Redesigning a minibinder against a GNAT family N-acetyltransferase

The target was a GNAT family N-acetyltransferase from Mammaliicoccus: MTVNLELMQARDFKDFYEVSMKEFAEEQVKNGTWDASEADSKGRAYFEKLLPQGLQTEGHKIFTIHLDDEQVGILWLHVFEKNNTLKSFIYDIKIDEIHRGKGIGKETMKALDGYCKNHQIESIRLHVFAHNKRAYSLYEKMGFETTNYYMEKKL

The starting design was a 91-residue minibinder: QAAASFRMPAFLSGEMAPVIEAAIEETASSGDPKTSLSELLDQVLDKVFDRSLAASKKGDDDDDDGDSFFYFMYFMPYLAKYIRRRLRRLR

A model of the two together, with the target as the first chain:
């Protein structure tokens, strides 16, 4: 079984965009930043600025993840230059639920390493919530090192 | 104990802290006393969004290797709480 990253095709972008925008907007409603009646319009305004040329927006590499010939997820990578070197950040990675537990996450990270190496991208960063032990364990096994802790003490 | 000042979370204090404080001060000094706190918060967040997006595209800072726009997007609820507190103090 082979996992490959393919740059997302135009036919898949509308669904990706709508799902991503809605998830972001719903989070802002849950956390009290946005009123529910305004969330959709504000989320769309933000995403129009974030991806003004859609899939062609500079620095944004939005992939579909394929297990053999079947699409099983997405990976959104932002690539940027700092001090004449390329660095990257994973904005989102999702494996469709029916395909989880098959080792696809590990193979996806290997494919991403290959992509980054081939494009002279020197590092990959991400953020993972402390409660997401499974993702953290995977990333640790794939060679990610924790750079920061964000901690809270309730009194 | 934290009454002396609210500080930007250390996670967000790099090159974005001055951007965020400038957006707060600019928005608070607009001179329209009828603008609600919610509207002021939205204006500040929009300014910080635009500025973090622009900084992310340039990539010319020597600060942290992080993605400025990613920090804005991931920590927006914490930023919103901080900005709201700062706006209350300036009004």
């Amino acid at each position: 079984m082979t996992v490959n990253l393919e740059l997302m095709q135009a036919r898949d972008f509308k669904d990706f965009y709508e799902v991503s925008m809605k998830e972001f907007a719903e989070e802002q409603v849950k956390n009290g930043t946005w009123d529910a009646s305004e969330a959709d319009s504000k989320g769309r305004a933000y995403f129009e600025k974030l991806l003004p040329q859609g899939l062609q927006t500079e620095g944004h590499k939005i992939f579909t993840i394929h297990l053999d010939d079947e699409q099983v997820g997405i990976l959104w990578l932002h690539v940027f230059e700092k001090n004449n070197t390329l660095k990257s950040f994973i904005y989102d990675i999702k494996i469709d639920e029916i395909h989880r537990g098959k080792g696809i996450g590990k193979e996806t990270m290997k494919a991403l390493d290959g992509y980054c190496k081939n494009h002279q991208i020197e590092s990959i960063r991400l953020h993972v919530f402390a409660h997401n032990k499974r993702a953290y364990s995977l990333y640790e096994k794939m060679g990610f090192e924790t750079t920061n802790y964000y901690m809270e003490k309730k009194l | 104990q934290a009454a002396a000042s609210f500080r930007m979370p250390a996670f967000l204090s790099g090159e974005m802290a001055p951007v965020i404080e400038a957006a707060i001060e600019e928005t608070a000094s607009s001179g329209d006393p009828k603008t609600s706190l919610s509207e002021l918060l939205d204006q500040v967040l929009d300014k910080v969004f635009d500025r973090s997006l622009a900084a992310s595209k340039k990539g010319d800072d020597d600060d942290d290797d992080g993605d400025s726009f990613f920090y804005f997007m991931y920590f927006m609820p914490y930023l919103a709480k901080y900005i709201r507190r700062r706006l209350r103090r300036l009004r």

The site spanned helices, strands and loops. The target's helices offered hydrophobic F24, Y46 and L50 alongside positively charged K42 and K49. Its strands carried H78, aromatic F80, F89 and Y91, and positively charged K82 and R125, while its loops added T33, W34, H127 and F129. The binder met this surface with its third and fourth helices and the aspartate-rich loop between them. The structures and binding effects described here, however plausible, are predictions rather than measurements.

The first mutant, V44->A/P77->G, was predicted to bind more strongly than the starting design. Binder position 44, in the third helix, had no lasting target contact with either side chain. In the fourth helix, proline had rested against target N31, whereas glycine only grazed target Q28, N31 and T33. Binder D67 also lost its packing against target F80. These contacts do not explain the gain, though removing a proline may have eased strain in the helix. Both changes were carried forward into the working design.

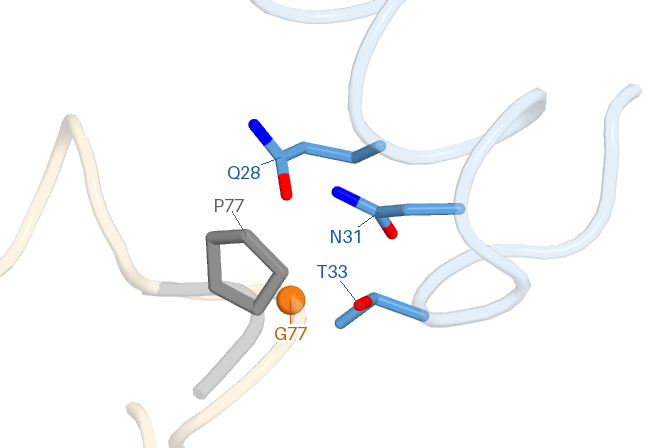
P77->G beside target Q28, N31 and T33, with the old side chain in gray, the new in orange and target residues in blue. Here and below, any dashes link polar atoms that lie close in one sampled model; the text follows the consensus of the predictions, so the two can differ.

K34->S/F70->Y/Y71->F had a roughly neutral influence on computed binding. Binder position 34, in a loop, stayed out of the interface. In the fourth helix, one ring gained a hydroxyl and its neighbor lost one, but both still lay against target F89 and H127, and position 70 also kept target Y91. Keeping the rings was perhaps enough. The working design stayed as it was.

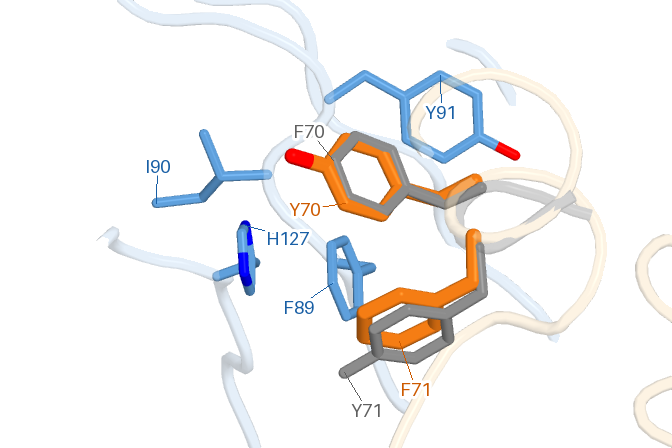
F70->Y and Y71->F with target F89, I90, Y91 and H127.

With D62->S/D65->L/Y74->N, predicted binding improved over the working design. Binder loop positions 62 and 65 touched the target only lightly, before and after. In the fourth helix, asparagine gave up the tyrosine's packing against target H127 and F129. Meanwhile, binder D61 gained a backbone hydrogen bond to target K82, and binder D63 gained a salt bridge to that lysine and a backbone hydrogen bond to target R125, which lost its salt bridge to binder D64. A better-seated loop may have outweighed the losses. All three changes were kept.

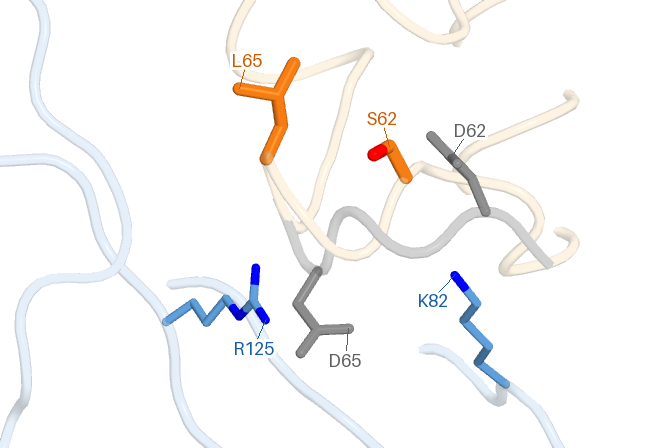
D65->L and D62->S near target K82 and R125, with the old binder laid onto the new pose.

The D61->E/M76->F mutant was expected to bind worse. Glutamate preserved the loop's backbone hydrogen bond to target K82. In the fourth helix, methionine had nestled among target F24, Q28, W34 and Y46, and phenylalanine kept these partners while adding target T33. However, binder F75 came away from target F129. A rigid ring may fit this pocket less well than a flexible chain, though that change was not tested alone. Neither was kept.

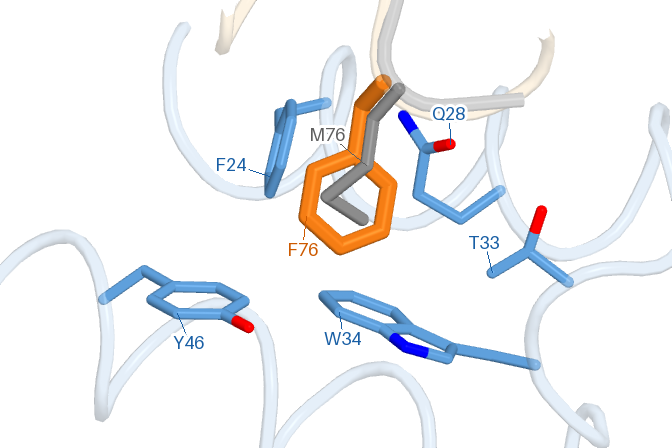
M76->F among target F24, Q28, T33, W34 and Y46.

When L45->Q/D64->E was assessed, its modelled binding was far weaker, and it was discarded. In the third helix, leucine had skimmed target T33 and Y46, and glutamine also brushed target W34. In the loop, glutamate stayed near target R125 but left target T147 and N148. Binder F75 again lost target F129. These modest shifts hardly explain so large a drop, but a polar residue at 45 may have disturbed the binder's own packing.

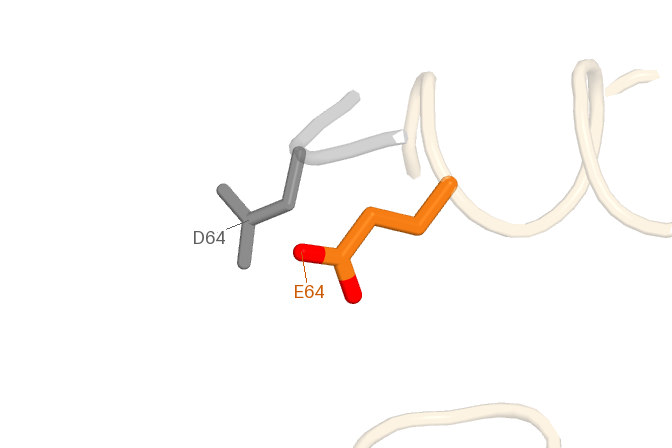
D64->E, with the old binder laid onto the new pose and no target residue close enough to be drawn.

G66->H/D67->E/F75->L strongly disfavored predicted binding and was dropped. In the loop, histidine leaned on target F80, which glycine had only grazed. Binder D67 had hydrogen-bonded to target H78 and Y91, but the longer glutamate abandoned them for a salt bridge with target R125. In the fourth helix, leucine lost the ring's packing on target H127 and F129. Any of these shifts could have hurt, and position 67 showed that conserving a charge need not conserve its partners.

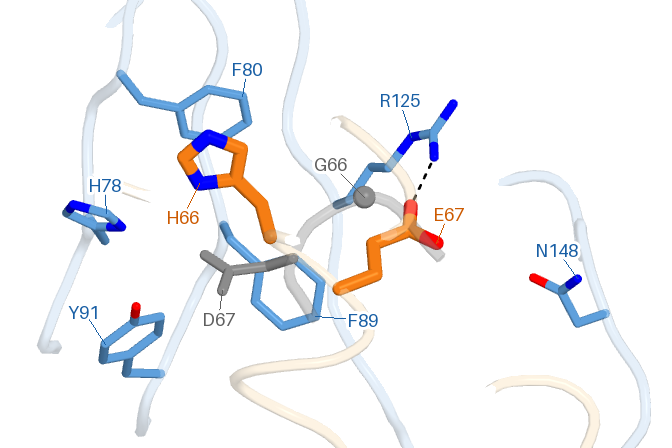
D67->E and G66->H with target H78, F80, F89, Y91, R125 and N148.

With D46->E/K57->E/D63->F, computed binding deteriorated. In the binder's third helix, position 46 traded a hydrogen bond to target Y46 for a salt bridge with target K49, and position 57 lost its faint contact with that lysine. In the loop, phenylalanine kept neither the aspartate's salt bridge to target K82 nor its backbone hydrogen bond to target R125. Binder D61 also released target K82, and although binder D64 paired with it instead, the new interactions apparently did not compensate. The mutant was set aside.

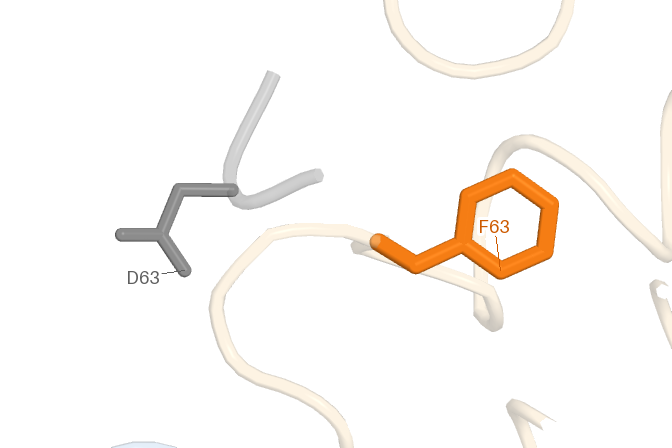
D63->F, with the old binder laid onto the new pose and no target residue near enough to show.

The F75->N/G77->E mutant was predicted to bind worse and was not kept. Both changes lay in the fourth helix. Glutamate settled against target N31, but asparagine lost the phenylalanine's hold on target H127 and F129. Like the earlier leucine, this suggested that the patch prefers a ring at binder position 75, though neither replacement came alone.

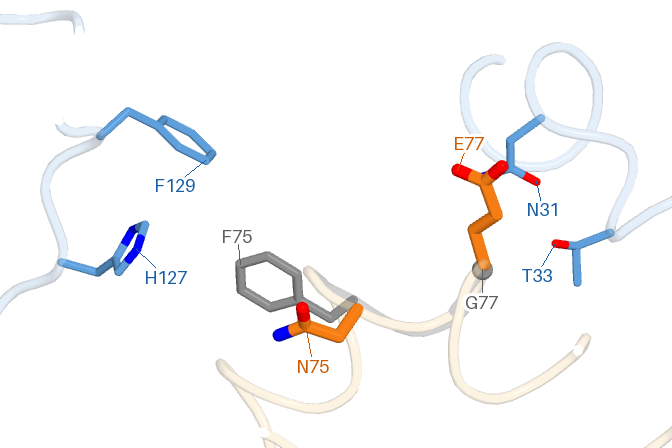
G77->E and F75->N with target N31, T33, H127 and F129.

Assessed next, F11->Y/D46->Y/R84->Y bound less strongly in the model and was also dropped. Binder loop position 11 still just reached target Y150, while position 84, in the fourth helix, lost its light contact with target G32 and T33. The binder's new tyrosine at 46 packed against the target's own Y46, replacing a hydrogen bond that may have been worth more.

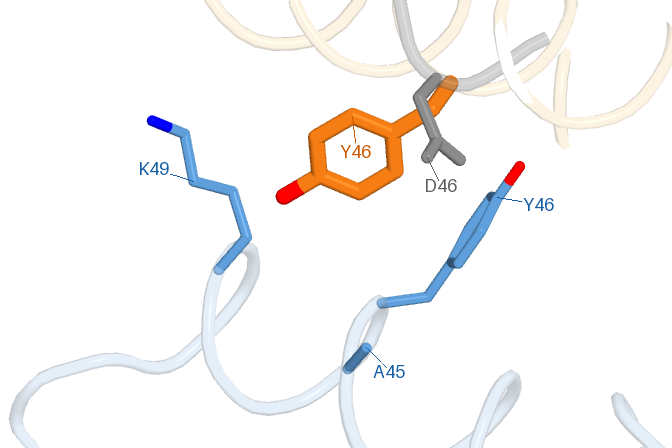
Binder D46->Y beside target A45, Y46 and K49.

D50->S/S56->V, in the third helix, heavily disfavored computed binding. Serine could not maintain the salt bridge to target K49, although binder D46 took it over, giving up its hydrogen bond to target Y46. Valine pressed against target H78, where the smaller serine had merely skirted target H78, F80 and Y91. Binder D61 lost target K82, and binder Y71 lost target H127. Lost charge and crowding were both plausible causes, and the working design stood.

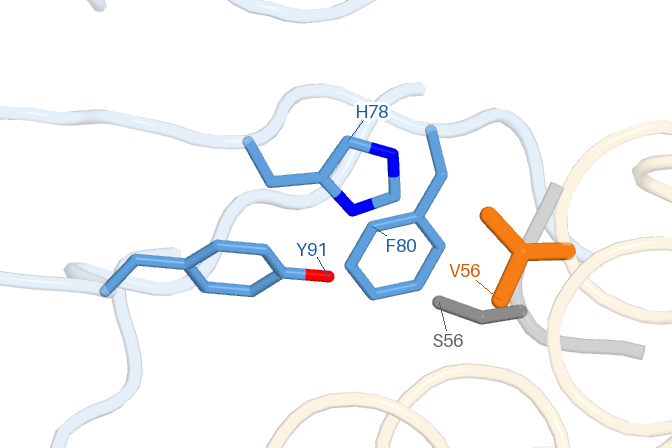
S56->V with target H78, F80 and Y91.

With S56->E/S62->T/G66->F, predicted binding fell sharply. Glutamate made only glancing contact with target H78 and Y91, as did threonine with target K82, and phenylalanine found no stable partner. Binder D61 and D63 lost their bonds to target K82, and binder L53 came off target L50. Glycine permits backbone turns that other residues resist, so replacing it may have reshaped the loop. Nothing was carried forward.

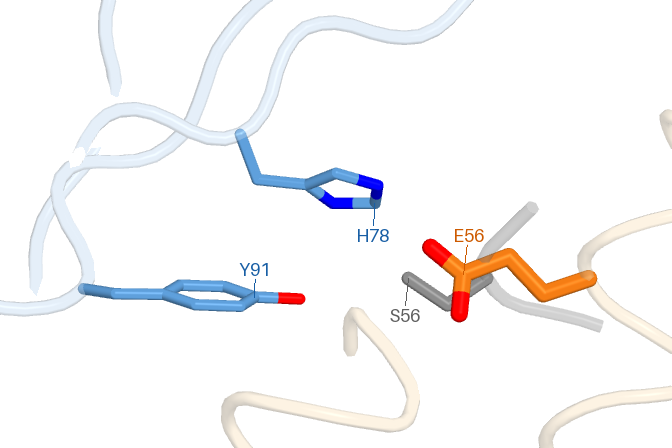
S56->E with target H78 and Y91.

The F49->Y/S62->Y/A80->L mutant was expected to bind far worse and was rejected. Binder F49, in the third helix, had lain against target Y46 and K49, binder S62 near target K82, and binder A80, in the fourth helix, against target T33. Every change added bulk, so crowding was possible, but the mutant could not be placed reliably enough to read its contacts.

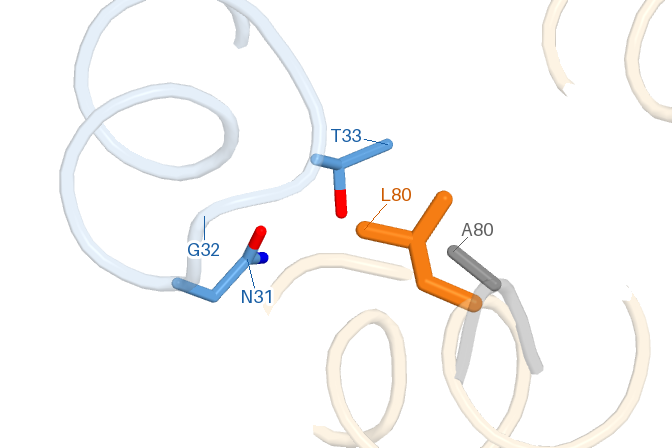
A80->L near target N31, G32 and T33, with the mutant laid onto the earlier design's pose.

When D61->L/M76->L was evaluated, its modelled binding was much weaker, and it too was discarded. Binder position 61 lost its charge but kept its backbone hydrogen bond to target K82. Leucine at 76 retained target F24, Q28 and W34 but no longer reached target Y46, while binder M73 picked up target F47. Together with the phenylalanine result, this suggested that methionine's long, unbranched chain suited the pocket, although both mutants also changed binder D61.

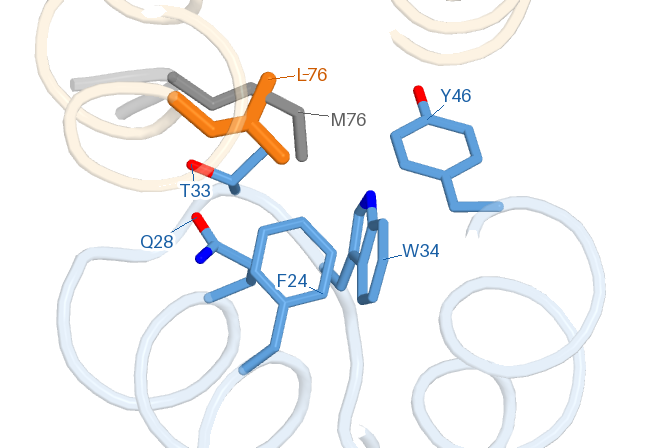
M76->L among target F24, Q28, T33, W34 and Y46.

F49->M/F70->Y disfavored predicted binding and was not kept. Methionine still packed against target Y46 and K49, and tyrosine against target F89, Y91 and H127. In the loop, however, binder D63 lost its bonds to target K82 and R125, and binder D67 exchanged its hydrogen bond to target H78 for a salt bridge with target R125. Since tyrosine at 70 had appeared in a neutral mutant, losing the ring at 49 seemed the likelier cause, though the surrounding sequences differed.

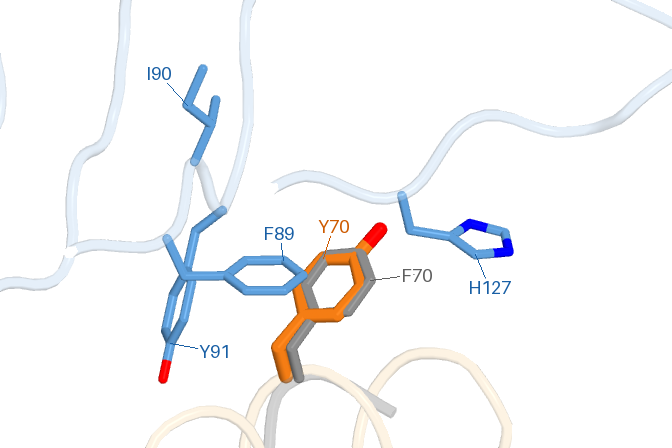
F70->Y with target F89, I90, Y91 and H127.

With F70->L/M76->N/G77->T, computed binding deteriorated greatly, and the working design was retained. These fourth-helix changes removed the ring facing target F89, Y91 and H127, put a short polar group where methionine had met target F24, W34 and Y46, and added bulk near target N31. No dependable bound structure emerged, so lost hydrophobic packing was only a plausible explanation.

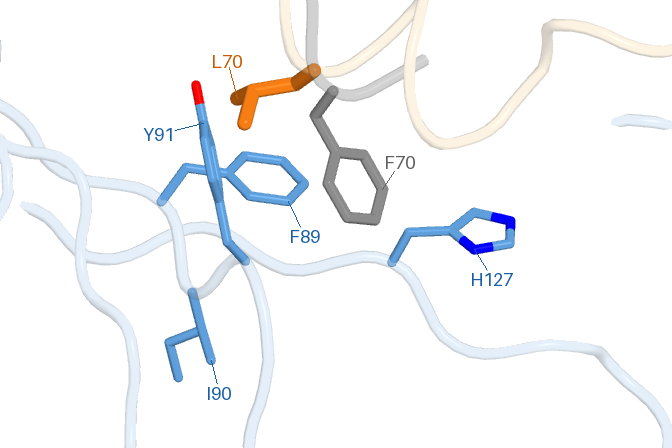
F70->L with target F89, I90, Y91 and H127.

The best design overall carried V44->A/D62->S/D65->L/Y74->N/P77->G and was predicted to bind far better than the start: QAAASFRMPAFLSGEMAPVIEAAIEETASSGDPKTSLSELLDQALDKVFDRSLAASKKGDDSDDLGDSFFYFMNFMGYLAKYIRRRLRRLR

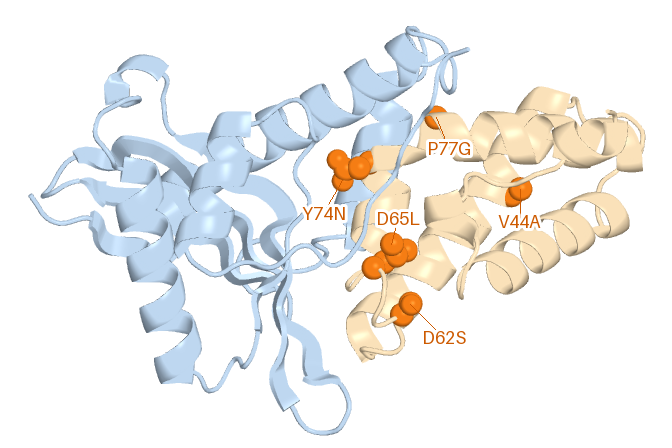
The final complex, with the target in pale blue, the binder in pale orange and side chains that differ from the start as orange spheres.

The predictions favored a binder that covered the target's aromatic patches with hydrophobic side chains. That meant rings at binder positions 69, 70, 71 and 75 across target L50, F89, Y91, H127 and F129, phenylalanine at 49 against target Y46, and flexible methionine at 76 among target F24, W34 and Y46. Binder L53 and M73 extended this surface, with small residues at 77 and 80 beside target T33.

They also favored well-placed aspartates: binder D46 for target Y46, binder D50 for target K49, binder D61 and D63 around target K82, and binder D67 for target H78 and Y91. Because changes always came in groups, these individual preferences remain inferences. On that evidence, the predictions argued against replacing those aspartates, even with glutamate, removing the rings at binder positions 49 and 75, altering binder M76, making position 45 polar, or enlarging binder S56 and G66.